The target is an EfeO-type cupredoxin-like domain-containing protein from the Terrabacteria group, possibly just one domain of it.

Target sequence: MAAISMLVLPGRGSLAAAAQFDSKFDKKCLAAPANQAFTIDFTNLDRGIPHNVSIYEDQTASKTFFKGELIDGPGKTTYSVQGLPAGTFFFRCDPHPDMNGTFIAG

Starting nanobody, numbered sequentially along the chain: QVQLVESGGGVVQPGRSLRLSCAASGSIYRIDKMGWYRQAPGKQRELVASINYSGSKINYADSVKGRFTISRDNSKNTMYLQMNSLKPEDTAVYYCYAFGETTPDPENQQWSLYWGQGTQVTVSS

The two are predicted to dock like this:
């Protein structure tokens, strides 16, 4: 079973009272073999902000392939994802849609 | 379209208790996770407690375990934080959050995170 790791990195402003927040994932592209279950070892290092990872067919987020549990910051979890058909998918943090990337199953 | 309203903050002496409430209102199909974060002046915002829909998964910060109790009433879309044995280091603005969706439509699942505006808790002699 493939294992993927992903971190949420705190933005510059997470430590300041009036700063902008620009939290991000450490990866913009994820990959796993098609039609095989895999895990995501998800670590939220962003103190004071909960985050998740969900996987959708595309950037419209209209078809869900995986909905990850929301994880408080700091915190971690291992997501268990059932196999995706071969193709290109969209992952994001649901609370923070600008935190996103591409998932390739192949 | 979803609003969170905190209440129950105030000024109390050490050793006393307060009960915070966070009521969610608006167009909501389901609230999954709810929780409390707090921020004292000059410090990073930190988790206090969180609770899933059924109450089967509850997370507490180590600094509040045994003193604070989180609960929720799903019929009222309201979460509570019972704060016993309050200490000066509990002084902060307490923010509630709720993670939920506004529609059961499988072709348009819109999960969002909502925050309250905060309620001040001050523990001082």
């Amino acid at each position: 079973m493939a294992a993927i790791s992903m971190l949420v990195l705190p933005g510059r402003g997470s430590l300041a009272a009036a700063a902008q927040f620009d939290s991000k994932f450490d990866k913009k592209c994820l990959a796993a073999p098609a039609n095989q279950a895999f895990t995501i070892d998800f670590t939220n290092l962003d103190r004071g902000i909960p985050h998740n990872v969900s996987i959708y067919e595309d950037q419209t987020a209209s078809k869900t392939f995986f909905k990850g549990e929301l994880i408080d910051g700091p915190g971690k979890t291992t997501y268990s994802v059932q196999g995706l058909p071969a193709g290109t998918f969209f992952f994001r943090c649901d609370p923070h849609p600008d935190m996103n990337g591409t998932f390739i199953a192949g | 379209q979803v609003q969170l309203v905190e209440s129950g903050g105030g000024v109390v002496q050490p050793g006393r208790s307060l009960r915070l409430s966070c009521a969610a209102s608006g167009s909501i199909y389901r609230i999954d996770k709810m929780g409390w974060y707090r921020q004292a002046p000059g410090k990073q915002r930190e988790l206090v407690a969180s609770i899933n829909y059924s109450g089967s998964k509850i997370n507490y910060a180590d600094s509040v375990k045994g003193r604070f109790t989180i609960s929720r009433d799903n019929s009222k879309n309201t979460m509570y934080l019972q704060m016993n044995s309050l200490k000066p280091e509990d002084t902060a603005v307490y923010y509630c959050y709720a993670f939920g969706e506004t529609t059961p439509d499988p072709e348009n699942q819109q999960w969002s995170l909502y925050w309250g505006q905060g309620t001040q808790v001050t523990v001082s002699s």

All structures and binding effects here are computer predictions, not measurements.

The first design, S50P/W111Y, is predicted to bind worse than the starting nanobody. In CDR2, proline lacks the hydroxyl that S50 uses to hydrogen bond to target D72. In CDR3, W111 lies against target K67 and D94, whereas tyrosine meets L70 and P95 in an altered pose. Either edit could be responsible, and neither is kept.

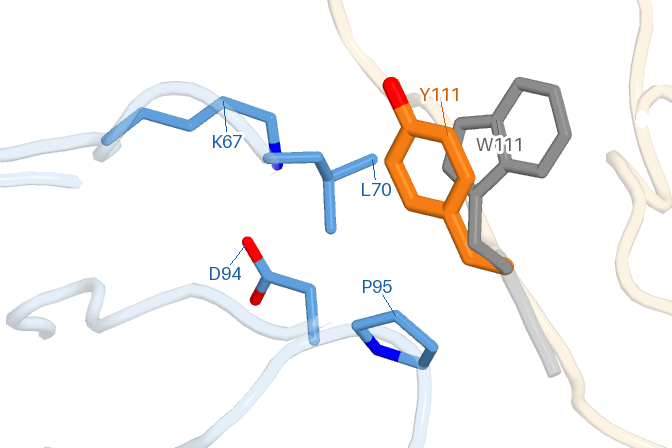
W111Y near target K67, L70, D94 and P95, with the old binder laid onto the new pose (old side chain gray, new orange, target blue). These views use one predicted model apiece and draw its polar contacts as dashes; the text counts only contacts that most of the models share.

Q110P is expected to make a stronger binder. This CDR3 glutamine has no lasting contact, while proline brushes target Y56, A61 and R92, and the binder's Y97 gains packing against target L70. Proline restricts the backbone, so it may help hold the loop in a useful shape. This design becomes the parent.

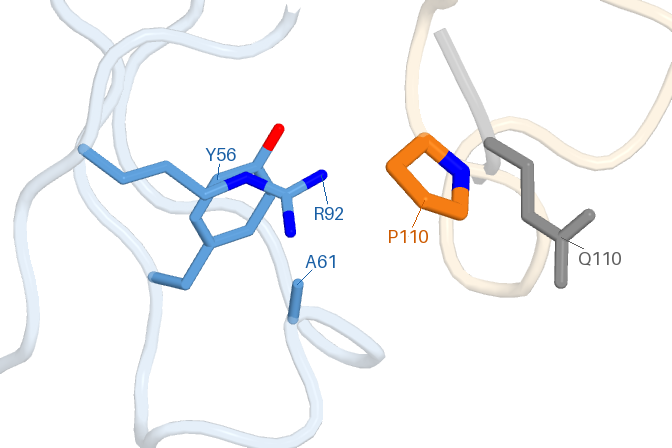
Q110P beside target Y56, A61 and R92.

Adding P106T/W111E improves predicted binding again. Residue 106 gives up a faint contact with target T64 and K67, and E111 only grazes K67 and D94, but the backbone of binder Q109 gains a hydrogen bond to K67. An acid may suit the nearby lysine, or removing P106 may let CDR3 settle differently. Both edits carry forward.

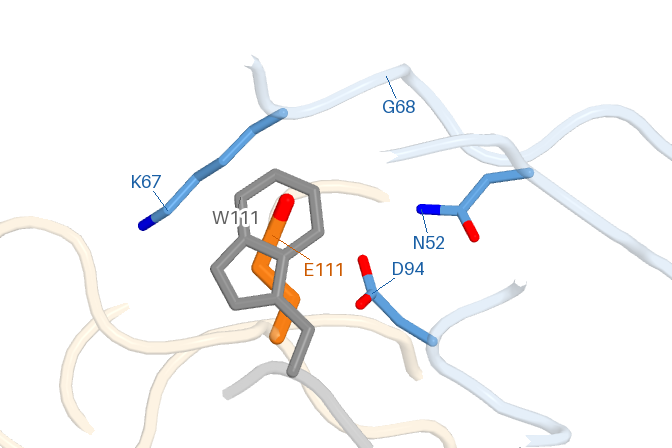
W111E with target N52, K67, G68 and D94.

Y97W/E101D is predicted to bind far worse. In the parent's CDR3, Y97 rests on target L70 and hydrogen bonds to D72, while E101 forms a salt bridge with target K67. Tryptophan is bulkier and lacks the hydroxyl, and aspartate has a shorter reach. The design has no reliable pose, so its own contacts are unknown, and the parent stays.

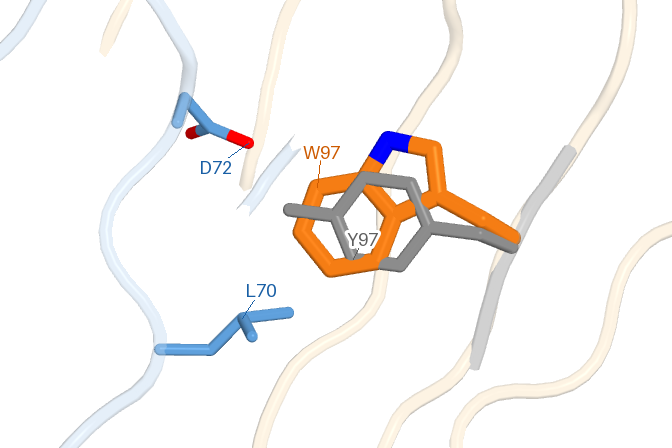
Y97W overlaid on the parent's pose, near target L70 and D72.

Y97N on its own is also expected to be a much weaker binder, with no trustworthy pose. Asparagine can form hydrogen bonds, but it is probably too short to reach target D72 and has no ring to cover L70. Y97 is retained.

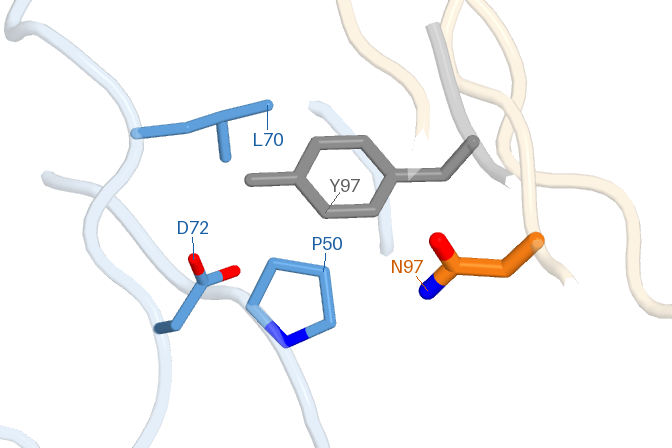
Y97N among target P50, L70 and D72.

With K33G/P110A, predicted binding falls sharply and the pose becomes uncertain. K33 in CDR1 does three jobs: it pairs with the charge of target D72, packs against L70 and hydrogen bonds to the L70 backbone. Glycine has no side chain for any of them. Alanine, meanwhile, replaces a proline that now leans on target Y56 and R92. Both losses could matter, and both edits are dropped.

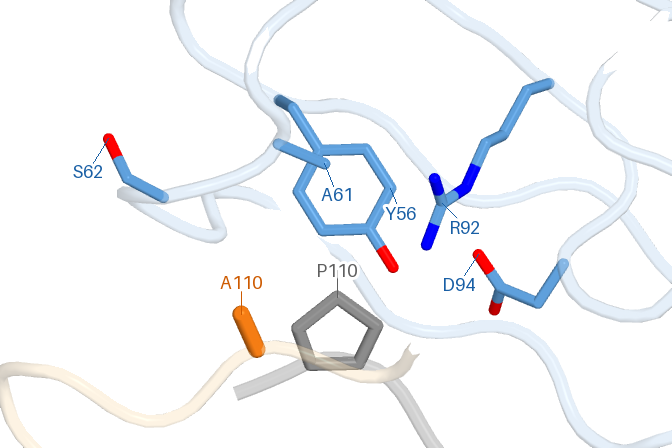
P110A near target Y56, A61, S62, R92 and D94.

F99D is predicted to bind much worse and yields no dependable complex. The F99 ring in CDR3 sits against target L70, D94 and P95. Aspartate would remove that broad nonpolar surface and put a negative charge near D94, a likely mismatch on both counts. The parent keeps its phenylalanine.

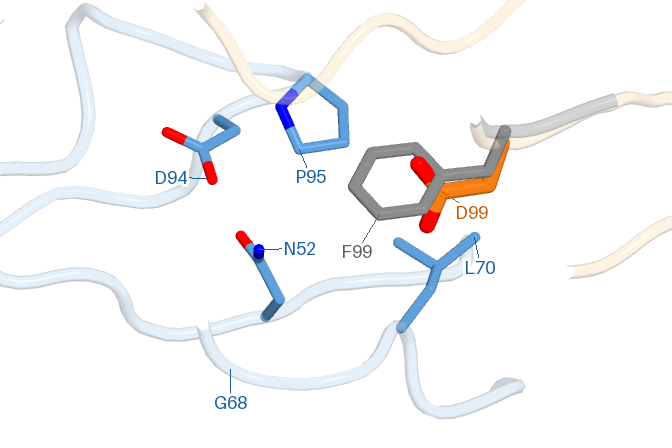
F99D overlaid on the parent's pose, with target N52, G68, L70, D94 and P95.

A much weaker binder is also expected from F99L/E111H, which has no clear pose and is set aside. Leucine stays hydrophobic but offers no flat ring to target L70, D94 and P95, and histidine removes the negative charge near target K67. Hydrophobicity alone may not suffice at 99, though the second edit clouds that reading.

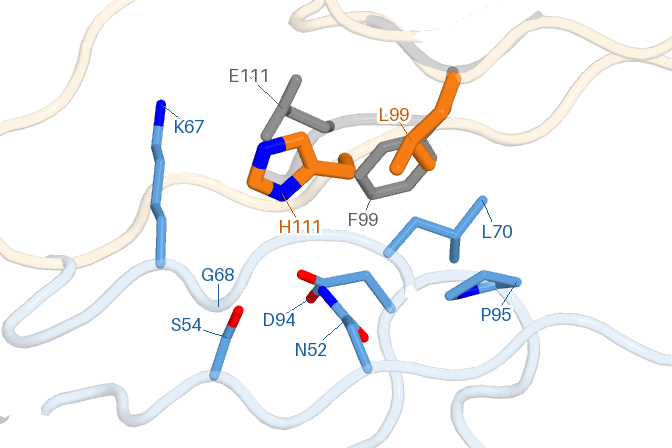
F99L/E111H overlaid on the parent's pose, around target K67, L70, D94 and P95.

S50F/L113M is predicted to bind far worse, without a convincing placement on the target. Phenylalanine puts a large ring where serine hydrogen bonds to target D72. In CDR3, a flexible methionine replaces the branched leucine that packs against target P50 and P95. The first looks more disruptive, but the pair cannot be separated, and neither is adopted.

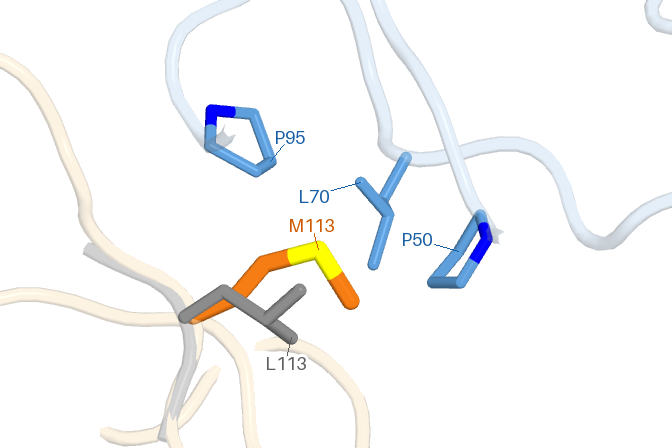
L113M overlaid on the parent's pose, near target P50, L70 and P95.

The single edit S50I leaves predicted binding much worse and the pose unresolved. Isoleucine cannot hydrogen bond to target D72 and would press nonpolar bulk against its charge. Together with the proline and phenylalanine designs, this suggests that binder position 50 needs a small hydrogen bond donor. Serine stays.

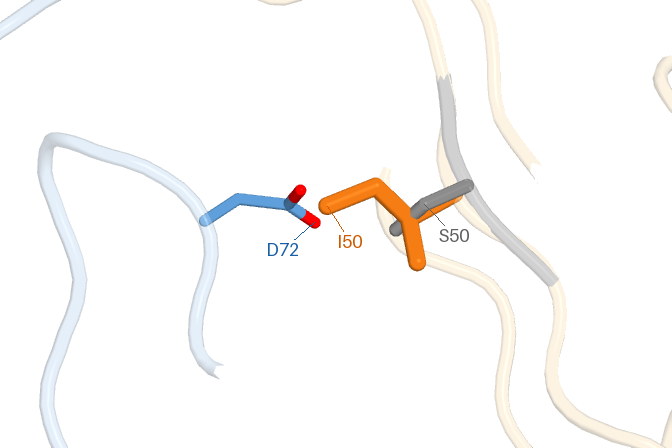
S50I overlaid on the parent's pose, beside target D72.

E101T/E111D is expected to be a stronger binder. The salt bridge to target K67 changes hands: T101 makes only glancing contact, while D111 forms the ion pair that E111 did not. Binder N108 also gains a hydrogen bond to the backbone of target T64, although P110 loses its packing on target R92. The shorter acid may meet the lysine in a way that better suits the loop. This pair joins the parent.

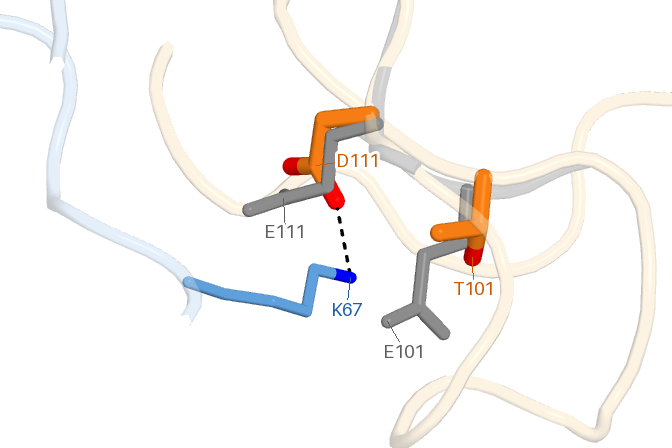
E101T/E111D around target K67.

T101I is predicted to bind far worse than this new parent. Threonine only skims target K67 and isoleucine has no stable contact, so the effect is probably indirect. Binder T106 and N108 lose their hydrogen bonds to target K67 and T64. D111 gains a salt bridge with target R92 but comes close to the like-charged D94, and binder N59 gains a hydrogen bond to target D72. CDR3 seems to sit differently without threonine, which is kept.

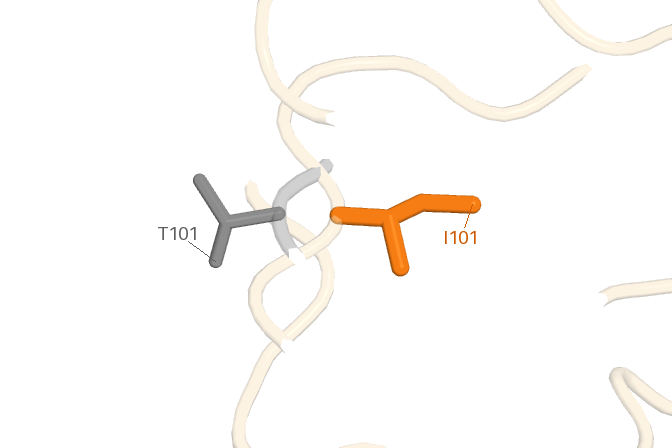
T101I, with the old binder laid onto the new pose and no target residue close enough to draw.

For Y53S/D111W, the prediction is much worse binding. Position 53 in CDR2 has no persistent contact with either side chain. Tryptophan packs against target K67 but cannot replace the salt bridge, and the hydrogen bonds from binder T106 and N108 disappear. New packing of binder L113 on target P50 evidently does not compensate, and the parent is unchanged.

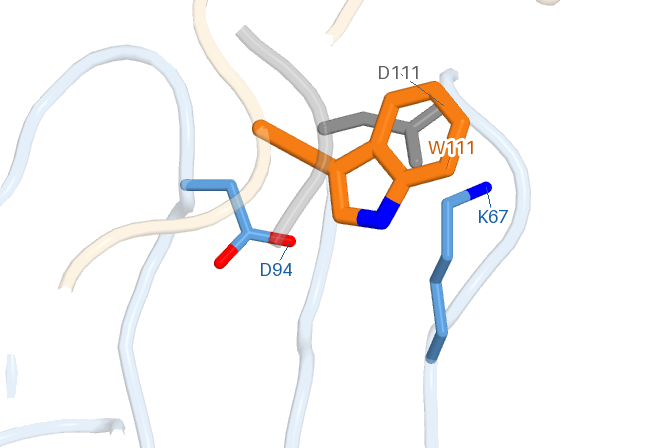
D111W beside target K67 and D94.

L113R is expected to be a far weaker binder and has no credible pose. The parent's leucine rests against target P95, a nonpolar contact that probably has little use for a long, charged arginine. L113 remains.

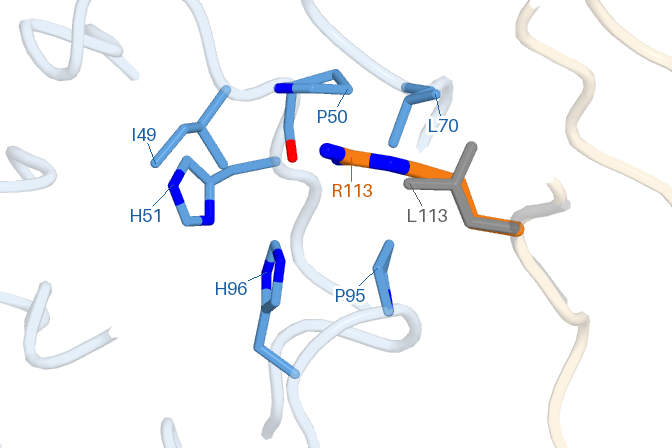
L113R overlaid on the parent's pose, near target P50, L70 and P95.

D105N/D111W is likewise predicted to bind much worse and is discarded. Neither residue at CDR3 position 105 holds a contact. W111 again trades the salt bridge with target K67 for packing, and the backbones of binder T106 and N108 lose their hydrogen bonds. Binder Y97 shifts from target L70 to P50, which L113 also reaches. A similar result with two different partner edits points toward D111W as the cause.

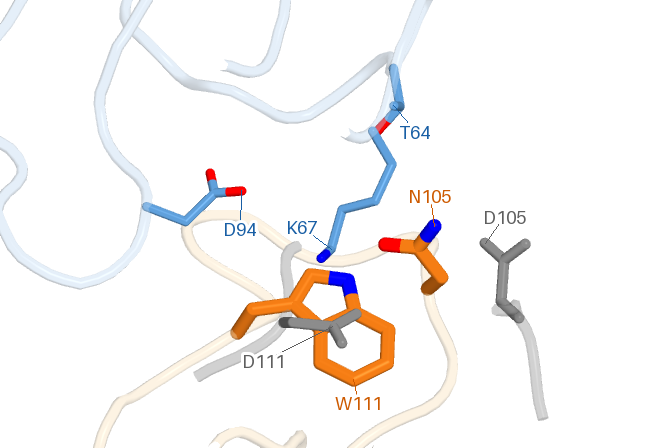
D105N/D111W with target T64, K67 and D94.

Predicted binding drops steeply with F99K/T101G, and no pose is well supported. Lysine could in principle pair with target D94, but it gives up the ring that also covers L70 and P95. Glycine removes a light contact with target K67 and may loosen CDR3. Neither edit carries forward.

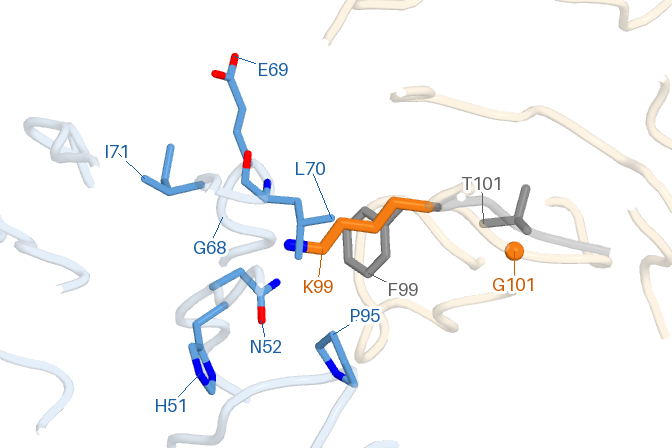
F99K/T101G overlaid on the parent's pose, near target N52, L70 and P95.

E107Y/D111Y is expected to make a much weaker binder. Where CDR3 residue E107 grazes target T64 and K67, tyrosine packs on T64 and hydrogen bonds to it through its own backbone. Y111, however, only packs on K67, and binder T106 and N108 lose their hydrogen bonds. As with tryptophan, a ring at 111 appears a poor substitute for aspartate, so the parent stands.

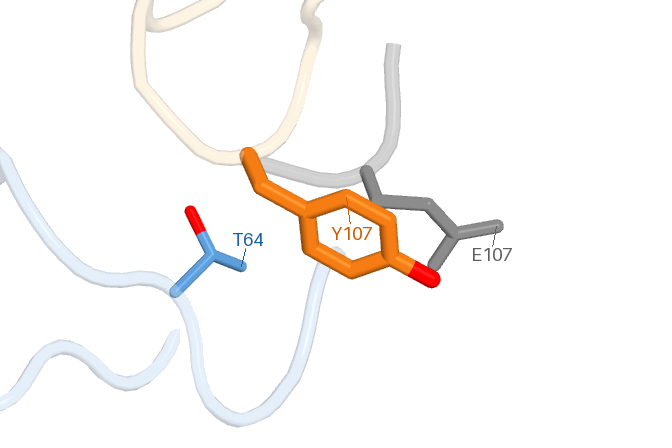
E107Y beside target T64.

Y97L is predicted to bind far worse, with no reliable pose, and is not kept. Leucine could offer nonpolar contact to target L70, but nothing to hydrogen bond with D72. Since asparagine also fares badly, the site seems to need tyrosine's combination of ring, reach and hydroxyl.

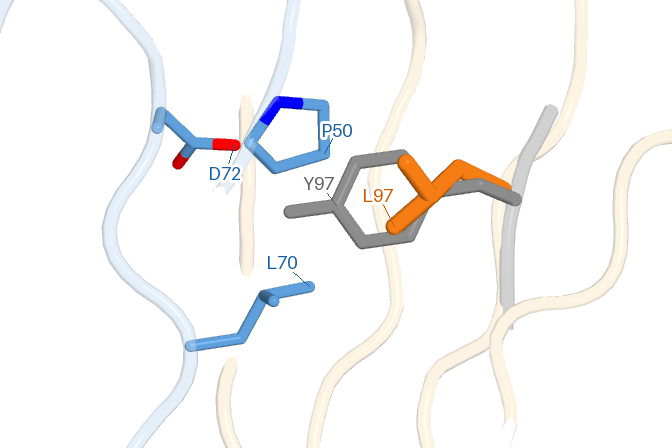
Y97L overlaid on the parent's pose, near target P50, L70 and D72.

The best design overall carries E101T/P106T/Q110P/W111D relative to the start, all in CDR3. It is predicted to bind far better than the starting nanobody, with a confidently modelled interface.

Final sequence: QVQLVESGGGVVQPGRSLRLSCAASGSIYRIDKMGWYRQAPGKQRELVASINYSGSKINYADSVKGRFTISRDNSKNTMYLQMNSLKPEDTAVYYCYAFGTTTPDTENQPDSLYWGQGTQVTVSS

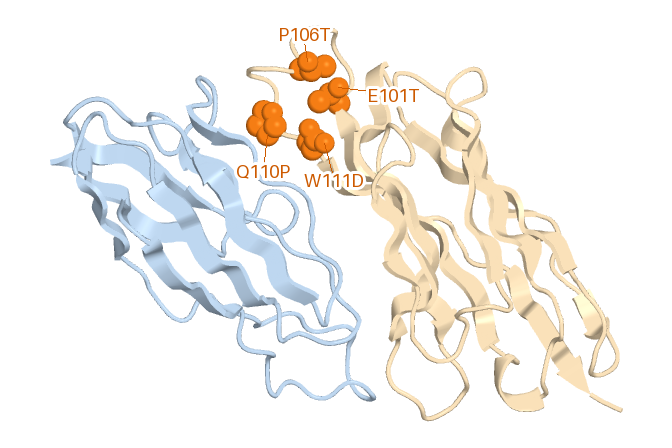
The final complex, with the target pale blue, the binder pale orange and the changed side chains as orange spheres.

The predictions favor a binder that surrounds target D72 with polar partners: a positive charge at 33, a small hydroxyl at 50 and tyrosines at 37 and 97. Next to these, target L70 and P95 suit an aromatic ring at binder position 99, with leucine at 113 also covering P95. Binder K57 pairs with target E69, and framework residues Y37, Q44, R45 and W115 meet the target's R47 to P50 loop, though none of these positions was varied.

Around target T64 and K67, the predictions favor aspartate at binder position 111 together with threonine at 101, proline at 110 against target Y56, and a CDR3 shape that lets T106, N108 and Q109 make backbone hydrogen bonds. They argue against nonpolar replacements for the binder's S50, smaller side chains at 97, charges at 99 or 113, isoleucine at 101, and trading the salt bridge at 111 for aromatic packing.